# Shaping a nanobody against a DUF433 protein

The target is a DUF433 domain-containing protein from the Terrabacteria group.

Target sequence: MALTVAPERVPLEPDAHGALRVAGTRIPLDTVIAAFNQGASPEEIALSYPSLELADIYAIIAYYLRHRPTVDAYLEAQDRLAQEARERYGVNETSRQIRERLLARRLAD

Starting nanobody, numbered sequentially along its chain: QVQLQESGGGLVQPGGSLRLSCAASGTINSGRSHGWYRQAPGKERELVASIYAGDIIYYAESVEGRFTISRDNVKNTLYLQMNSLKPEDTAMYYCRDYYYDSWGQGTQVTVSS

Computed backbone of the complex, before any changes:
Amino acid sequence: MALTVAPERVPLEPDAHGALRVAGTRIPLDTVIAAFNQGASPEEIALSYPSLELADIYAIIAYYLRHRPTVDAYLEAQDRLAQEARERYGVNETSRQIRERLLARRLAD
Amino acid sequence: QVQLQESGGGLVQPGGSLRLSCAASGTINSGRSHGWYRQAPGKERELVASIYAGDIIYYAESVEGRFTISRDNVKNTLYLQMNSLKPEDTAMYYCRDYYYDSWGQGTQVTVSS
Repeated sequence: MALTVAPERVPLEPDAHGALRVAGTRIPLDTVIAAFNQGASPEEIALSYPSLELADIYAIIAYYLRHRPTVDAYLEAQDRLAQEARERYGVNETSRQIRERLLARRLAD
Repeated sequence: QVQLQESGGGLVQPGGSLRLSCAASGTINSGRSHGWYRQAPGKERELVASIYAGDIIYYAESVEGRFTISRDNVKNTLYLQMNSLKPEDTAMYYCRDYYYDSWGQGTQVTVSS
């Protein structure tokens, strides 16, 4: 008798603009990955973003570690969209988002 | 700019199948992200499925297991295979290019006896 291991859904959902967020939250995928790449543990990320469930953070990081080229391609595409928006509509949303993340990390220290 | 053209809609009985196509007529980057949306009369437009650069795929819960999104980067065409269709799937179906924030004109799917 074989034991079957069923796949689990990565806890990501699109928003109205086709960006991916952690399911049930407003936190973008890139926020989780950026924090991880800056050295934060999943536990530290959960403390910094209370709307995130720890299990979801672990699932997203595991998915990232197994699929880096795929997720990096997605993140690069999102960066290009943000850069093009800055060129057409003026500065702000990306720079403001980066500053907000840096301030949030500093406060968590 | 990109223009998108959906096809493949029609009238089908419950339990039937349809395959929608969305052809790009213009400049498109084959590594970009696309989605299928639908809008039933009197309802808000809702996401059905998305495929992102790097092949991350999302399905709405109402269609998971019944619908399959795919693309052909050589033909520059997005597909939605719809199986086990229900009357609740009746809607105008739209293709969307997320990079250009462009929509097609839509193709009608009607599931009825």

Every structure and every effect on binding described here comes from computation, not from experiment.

## Round 1: Positions 54 and 98

The binder changes from glycine 54 to asparagine and tyrosine 98 to histidine. Gly54, in CDR2, grazes the target's helical Thr70 and Ala73, while Tyr98, in CDR3, rests against target His17 and Gly18.

Predicted affinity is much lower, and the starting design remains the current lead. No reliable complex emerges, so crowding at the helix and weaker CDR3 packing are only possibilities.

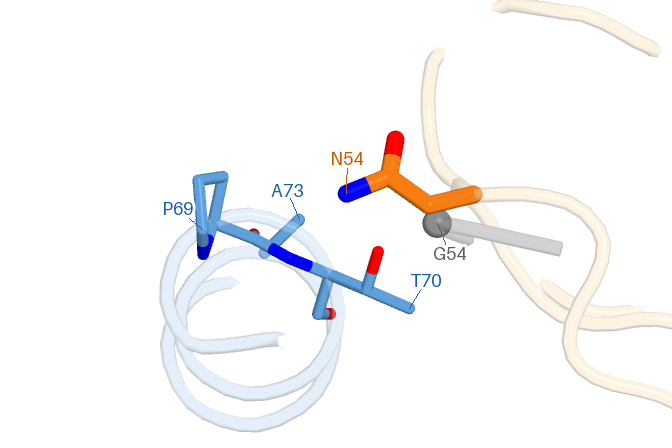
Glycine 54 to asparagine, overlaid on the earlier pose near target Thr70 and Ala73, with the old residue gray, the new one orange and the target blue. These views use one predicted model apiece and draw its polar contacts as dashes; the text goes by what most predictions agree on, which may be fewer bonds.

## Round 2: Positions 53, 58 and 59

CDR2 takes three changes: alanine 53 to lysine, tyrosine 58 to methionine and tyrosine 59 to proline. Ala53 brushes target Thr70, Tyr74 and Ala77, Tyr58 lies against target Pro14, and the Tyr59 backbone hydrogen-bonds to target Arg9.

The set is computed to be strongly unfavorable and has no dependable pose. Proline may distort the backbone that meets Arg9, or lysine may lack room beside the helix.

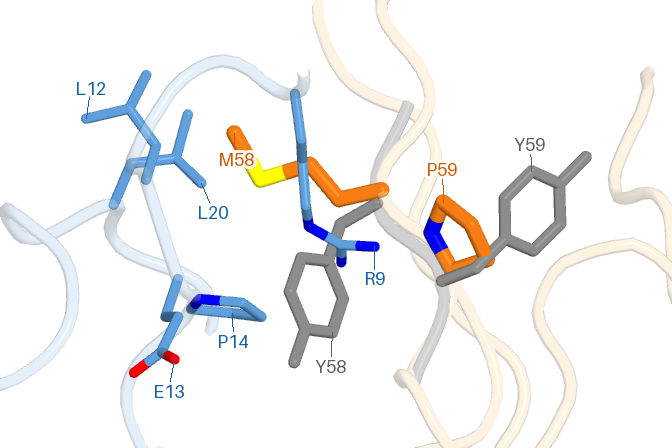
Tyrosine 58 to methionine and tyrosine 59 to proline, overlaid on the earlier pose near target Arg9 and Pro14.

## Round 3: Positions 54, 58 and 98

This round changes glycine 54 to alanine, tyrosine 58 to histidine and tyrosine 98 to serine. The glycine skims the target helix, and the tyrosines cover target Pro14, His17 and Gly18.

Predicted affinity is far lower, and the binder's placement is uncertain. Shrinking both aromatic side chains plausibly removes packing surface, though the added methyl at 54 could also contribute.

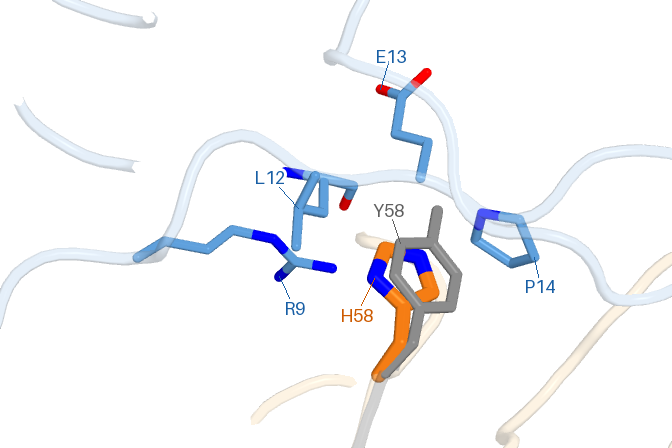
Tyrosine 58 to histidine, overlaid on the earlier pose near target Glu13 and Pro14.

## Round 4: Positions 52, 54 and 56

Within CDR2, the changes are tyrosine 52 to threonine, glycine 54 to arginine and isoleucine 56 to phenylalanine. Tyr52 and Ile56 share target Leu20 and Tyr74, and also reach Gly18 and Thr70 respectively. Gly54 lies by the target helix.

Together they are computed to be highly unfavorable, with no credible complex. Threonine may leave a gap over the hydrophobic patch, while the two larger residues may overfill their sites.

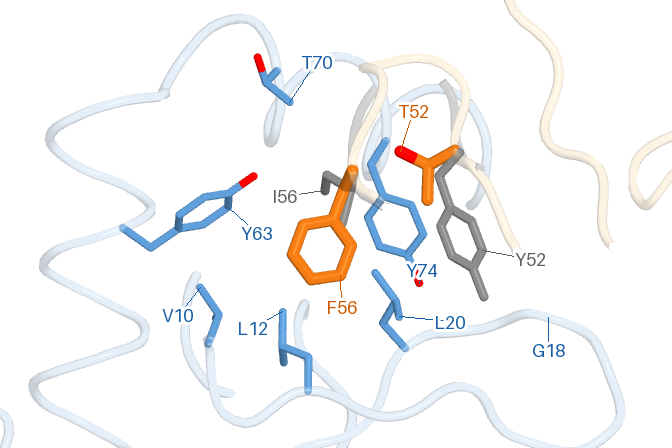
Tyrosine 52 to threonine and isoleucine 56 to phenylalanine, overlaid on the earlier pose near target Leu20 and Tyr74.

## Round 5: Positions 54 and 96

Glycine 54 to aspartate is paired with arginine 96 to methionine. Gly54 lightly meets target Thr70 and Ala73, and Arg96, in CDR3, hydrogen-bonds to the backbone of target Ala16.

The pair gives much lower predicted affinity and no settled pose. Methionine cannot donate arginine's side-chain hydrogen bond, and a charge against the helix may be costly to desolvate.

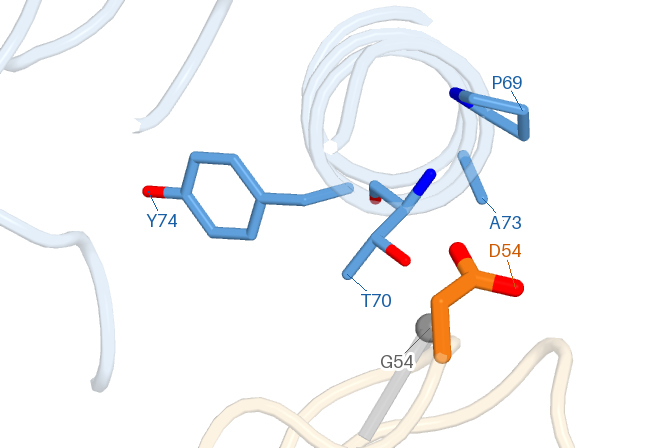
Glycine 54 to aspartate, overlaid on the earlier pose near target Thr70, Ala73 and Tyr74.

## Round 6: Position 54

The only change is glycine 54 to glutamine, where CDR2 skims target Thr70 and Ala73.

On its own it is computed to be strongly unfavorable, leaving no trustworthy pose. A light contact can thus mark a demanding position: there may be no room for a side chain, or the loop may need backbone angles that glycine adopts most easily. Either explanation fits the earlier variants at 54.

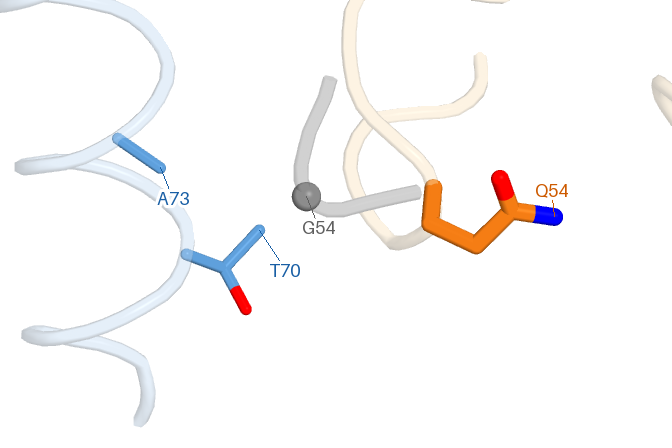
Glycine 54 to glutamine, with target Thr70 and Ala73.

## Round 7: Positions 56, 58 and 96

The binder changes from isoleucine 56 to proline, tyrosine 58 to phenylalanine and arginine 96 to glycine. On the target, Ile56 contacts Leu20, Thr70 and Tyr74, Tyr58 meets Pro14, and Arg96 bonds to Ala16.

Predicted affinity is far lower, and the complex cannot be modelled reliably. Phenylalanine preserves the ring, so the likelier causes are proline's constraint on CDR2 and the loss of arginine's hydrogen bond.

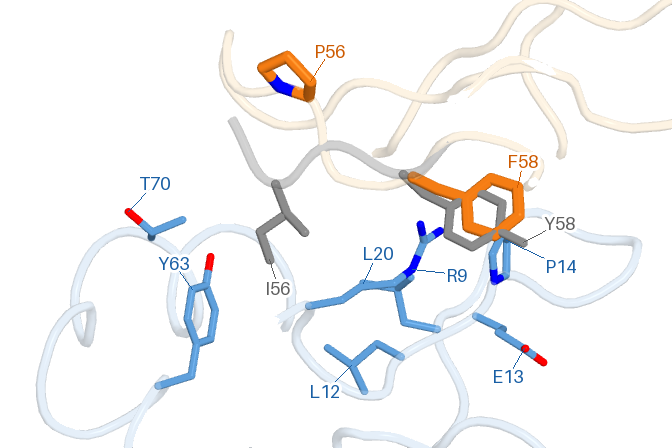
Tyrosine 58 to phenylalanine and isoleucine 56 to proline, overlaid on the earlier pose near target Pro14, Leu20 and Thr70.

## Round 8: Position 31

In CDR1, the change is glycine 31 to aspartate. The glycine has no consistent contact with the target.

Predicted affinity is higher, and this variant becomes the current lead. Asp31 forms a salt bridge with Arg80 on the target helix. The gain probably comes from adding a complementary charge without giving up an existing contact.

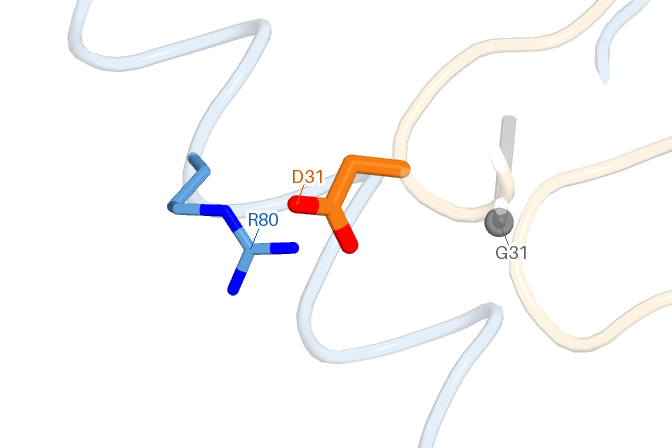
Glycine 31 to aspartate, with target Arg80.

## Round 9: Positions 33, 53 and 56

This round combines serine 33 to glutamine, alanine 53 to isoleucine and isoleucine 56 to valine. Ser33, in CDR1, has no stable target partner, Ala53 grazes the helix around target Tyr74, and Ile56 sits against target Leu20, Thr70, Val71 and Tyr74.

The combination is computed to be very unfavorable, and its pose is unresolved. Extra bulk at 33 or 53 may push the surfaces apart, while valine may underfill the hydrophobic site.

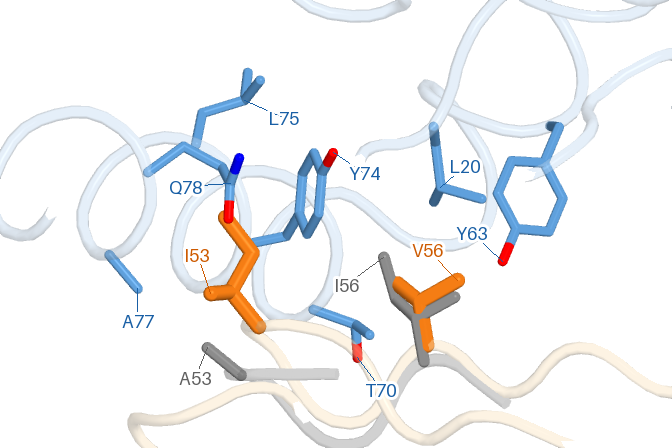
Isoleucine 56 to valine and alanine 53 to isoleucine, overlaid on the earlier pose near target Leu20, Tyr74 and Ala77.

## Round 10: Positions 52 and 98

The changes are tyrosine 52 to histidine and tyrosine 98 to valine. Tyr52 contacts target Gly18, Leu20 and Tyr74 and hydrogen-bonds to the Gly18 backbone. Tyr98 covers target His17 and Gly18.

The pair is computed to be favorable, and both changes enter the current lead. His52 keeps the hydrogen bond and touches target Pro14, Gly18 and Leu20, while Val98 retains only His17. Elsewhere, binder Asp31 gains target Ala77 and binder Tyr58 gains target Glu13. A smaller ring that still donates a hydrogen bond may let the binder settle closer, although this round isolates neither change.

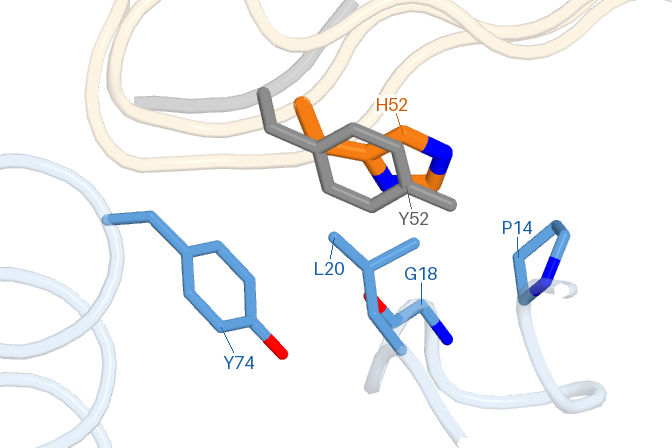
Tyrosine 52 to histidine, with target Pro14, Gly18, Leu20 and Tyr74.

## Round 11: Positions 52 and 56

Histidine 52 to asparagine accompanies isoleucine 56 to valine. His52 bonds to target Gly18 and rests on Pro14 and Leu20, while Ile56 spans target Leu20, Thr70, Val71 and Tyr74.

Much lower predicted affinity follows, with no reliable pose. Asparagine can donate a hydrogen bond but has no ring, and valine is one carbon smaller, so lost packing at either site is plausible.

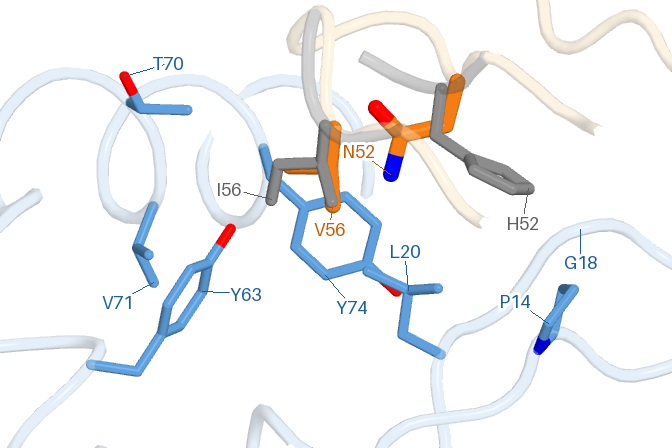
Isoleucine 56 to valine and histidine 52 to asparagine, overlaid on the earlier pose near target Gly18, Leu20 and Tyr74.

## Round 12: Positions 58, 59 and 99

The binder changes from tyrosine 58 to isoleucine, tyrosine 59 to phenylalanine and tyrosine 99 to leucine. Tyr58 lies on target Glu13 and Pro14, and the Tyr59 backbone bonds to target Arg9. Tyr99, in CDR3, touches target Leu81 and hydrogen-bonds to Arg88.

Predicted affinity is far lower. Ile58 contacts target Leu12, Pro14 and Leu20, and Phe59 keeps the backbone bond, but Leu99 meets target Leu103 instead of its former partners. Binder Asp31 loses target Ala77, and binder Arg32 loses a salt bridge to target Glu84. The pattern suggests a loosened hold on the helix.

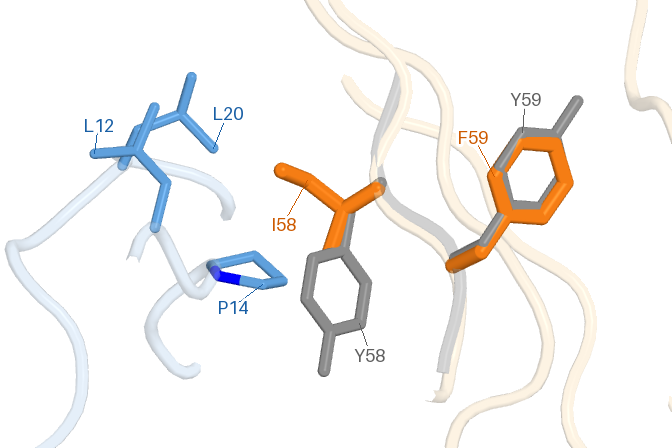
Tyrosine 58 to isoleucine and tyrosine 59 to phenylalanine near target Leu12, Pro14 and Leu20, with the old binder overlaid on the new pose.

## Round 13: Positions 33, 58 and 98

This round brings serine 33 to alanine, tyrosine 58 to leucine and valine 98 to tyrosine. Ser33 just reaches target Gly18, Tyr58 contacts target Glu13 and Pro14, and Val98 touches target His17.

With higher predicted affinity, the variant carries all three changes into the current lead. Ala33 rests on Gly18, Leu58 fits against target Leu12, Glu13 and Leu20, and Tyr98 covers Pro14, His17 and Gly18. Binder His52 also gains target Tyr74. Fuller nonpolar packing across the target's strands is a likely reason, though the credit cannot be divided here.

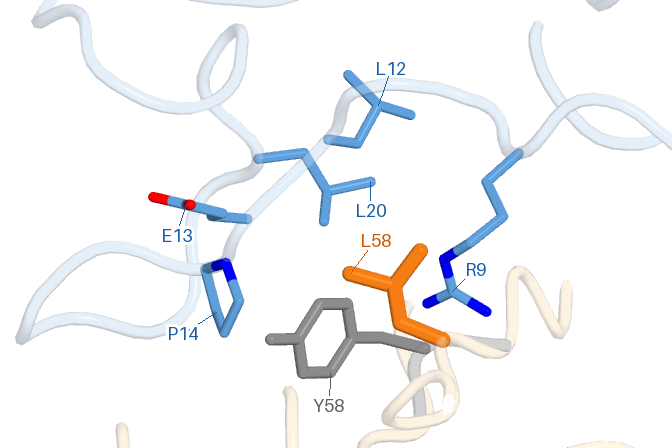
Tyrosine 58 to leucine, with target Leu12, Glu13, Pro14 and Leu20.

## Round 14: Positions 52 and 53

The changes are histidine 52 to isoleucine and alanine 53 to leucine. Both old residues touch target Tyr74, and His52 also contacts target Leu20 and bonds to the Gly18 backbone.

The pair is computed to be strongly unfavorable, and no convincing pose is found. Isoleucine cannot supply that hydrogen bond, and leucine may crowd the helix, as lysine and isoleucine at 53 may also do.

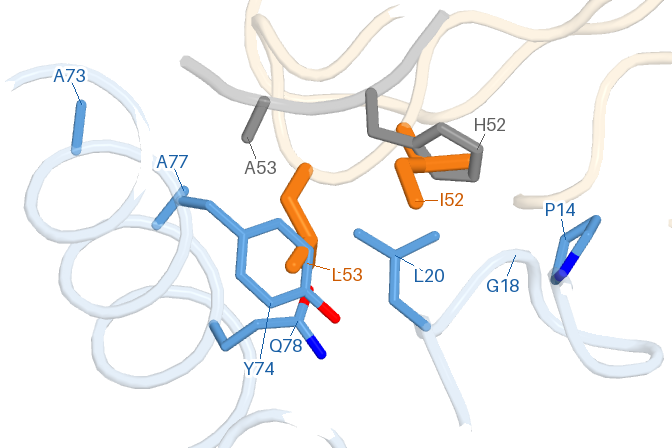
Histidine 52 to isoleucine and alanine 53 to leucine, overlaid on the earlier pose near target Gly18, Leu20 and Tyr74.

## Round 15: Position 98

Tyrosine 98 to valine is now made alone. The tyrosine lies across target Pro14, His17 and Gly18.

Predicted affinity is lower, so Tyr98 stays. Valine keeps His17 and Gly18 but misses Pro14. Although binder Asp31 gains target Leu81, His52 loses target Tyr74 and Leu58 loses target Leu20. The large ring seems to help seat CDR2 as well. This suggests that His52 drives the gain in round 10, though the surrounding sequence differs.

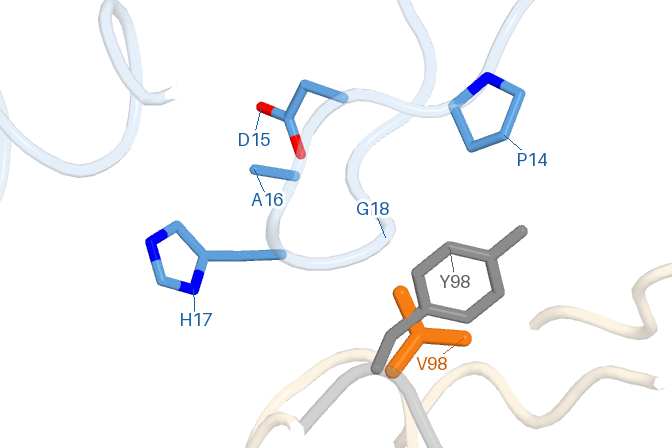
Tyrosine 98 to valine, with target Pro14, His17 and Gly18.

## Round 16: Positions 31, 52 and 59

The binder changes from aspartate 31 to asparagine, histidine 52 to proline and tyrosine 59 to phenylalanine. Asp31 touches target Ala77 and pairs with Arg80, His52 engages target Gly18, Leu20 and Tyr74, and the Tyr59 backbone bonds to target Arg9.

These changes are computed to be highly unfavorable, leaving the pose uncertain. Asparagine removes the salt bridge's charge, and proline removes a hydrogen-bonding ring and may bend CDR2. Either could contribute.

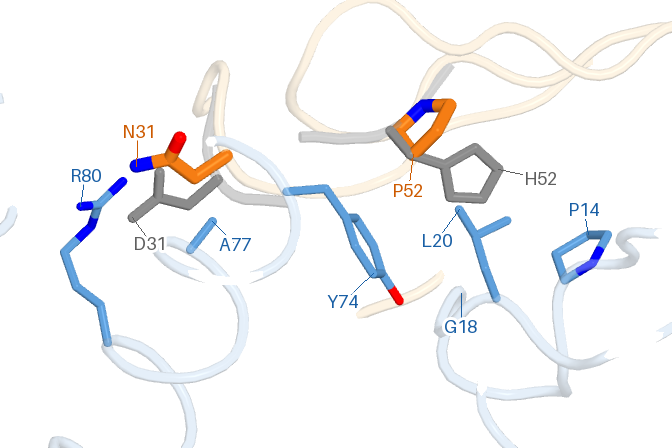
Histidine 52 to proline and aspartate 31 to asparagine, overlaid on the earlier pose near target Gly18, Tyr74 and Arg80.

## What the predictions favor

The best design comes from round 13 and differs from the start by Asp31, Ala33, His52 and Leu58. Its predicted affinity is far higher than the starting nanobody's, and its interface is modelled with confidence.

Final sequence: QVQLQESGGGLVQPGGSLRLSCAASGTINSDRAHGWYRQAPGKERELVASIHAGDIILYAESVEGRFTISRDNVKNTLYLQMNSLKPEDTAMYYCRDYYYDSWGQGTQVTVSS

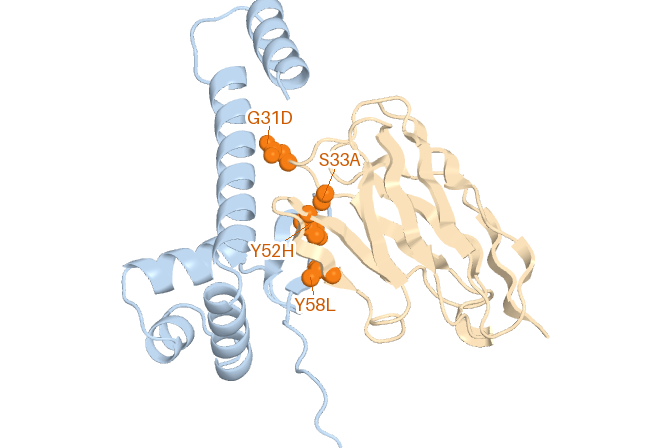
The final complex, with the target pale blue, the binder pale orange and the side chains that differ from the start as orange spheres.

The predictions favor a closely fitted CDR2 over the target's hydrophobic patch around Leu20 and Tyr74. Binder Ile56 and Leu58 supply aliphatic packing, and position 52 suits a ring that can hydrogen-bond to the target's Gly18 backbone. Nearby, tyrosine is preferred to valine at binder position 98, with Ala33 and framework Leu47 adding contacts to target Gly18 and Pro14 respectively.

Polar contacts surround this core. An acidic residue at binder position 31 is favored opposite target Arg80. The best design also keeps Arg96 bonded to the target's Ala16 backbone, and holds target Arg9 through the Tyr59 backbone, packing by Glu61 and a salt bridge from Glu64.

The predictions argue most directly against replacing binder Gly54 or trading Tyr98 for valine. Evidence from combined changes also cautions against enlarging Ala53, replacing Ile56, Arg96 or Tyr99, removing the ring at 52, and putting proline into CDR2.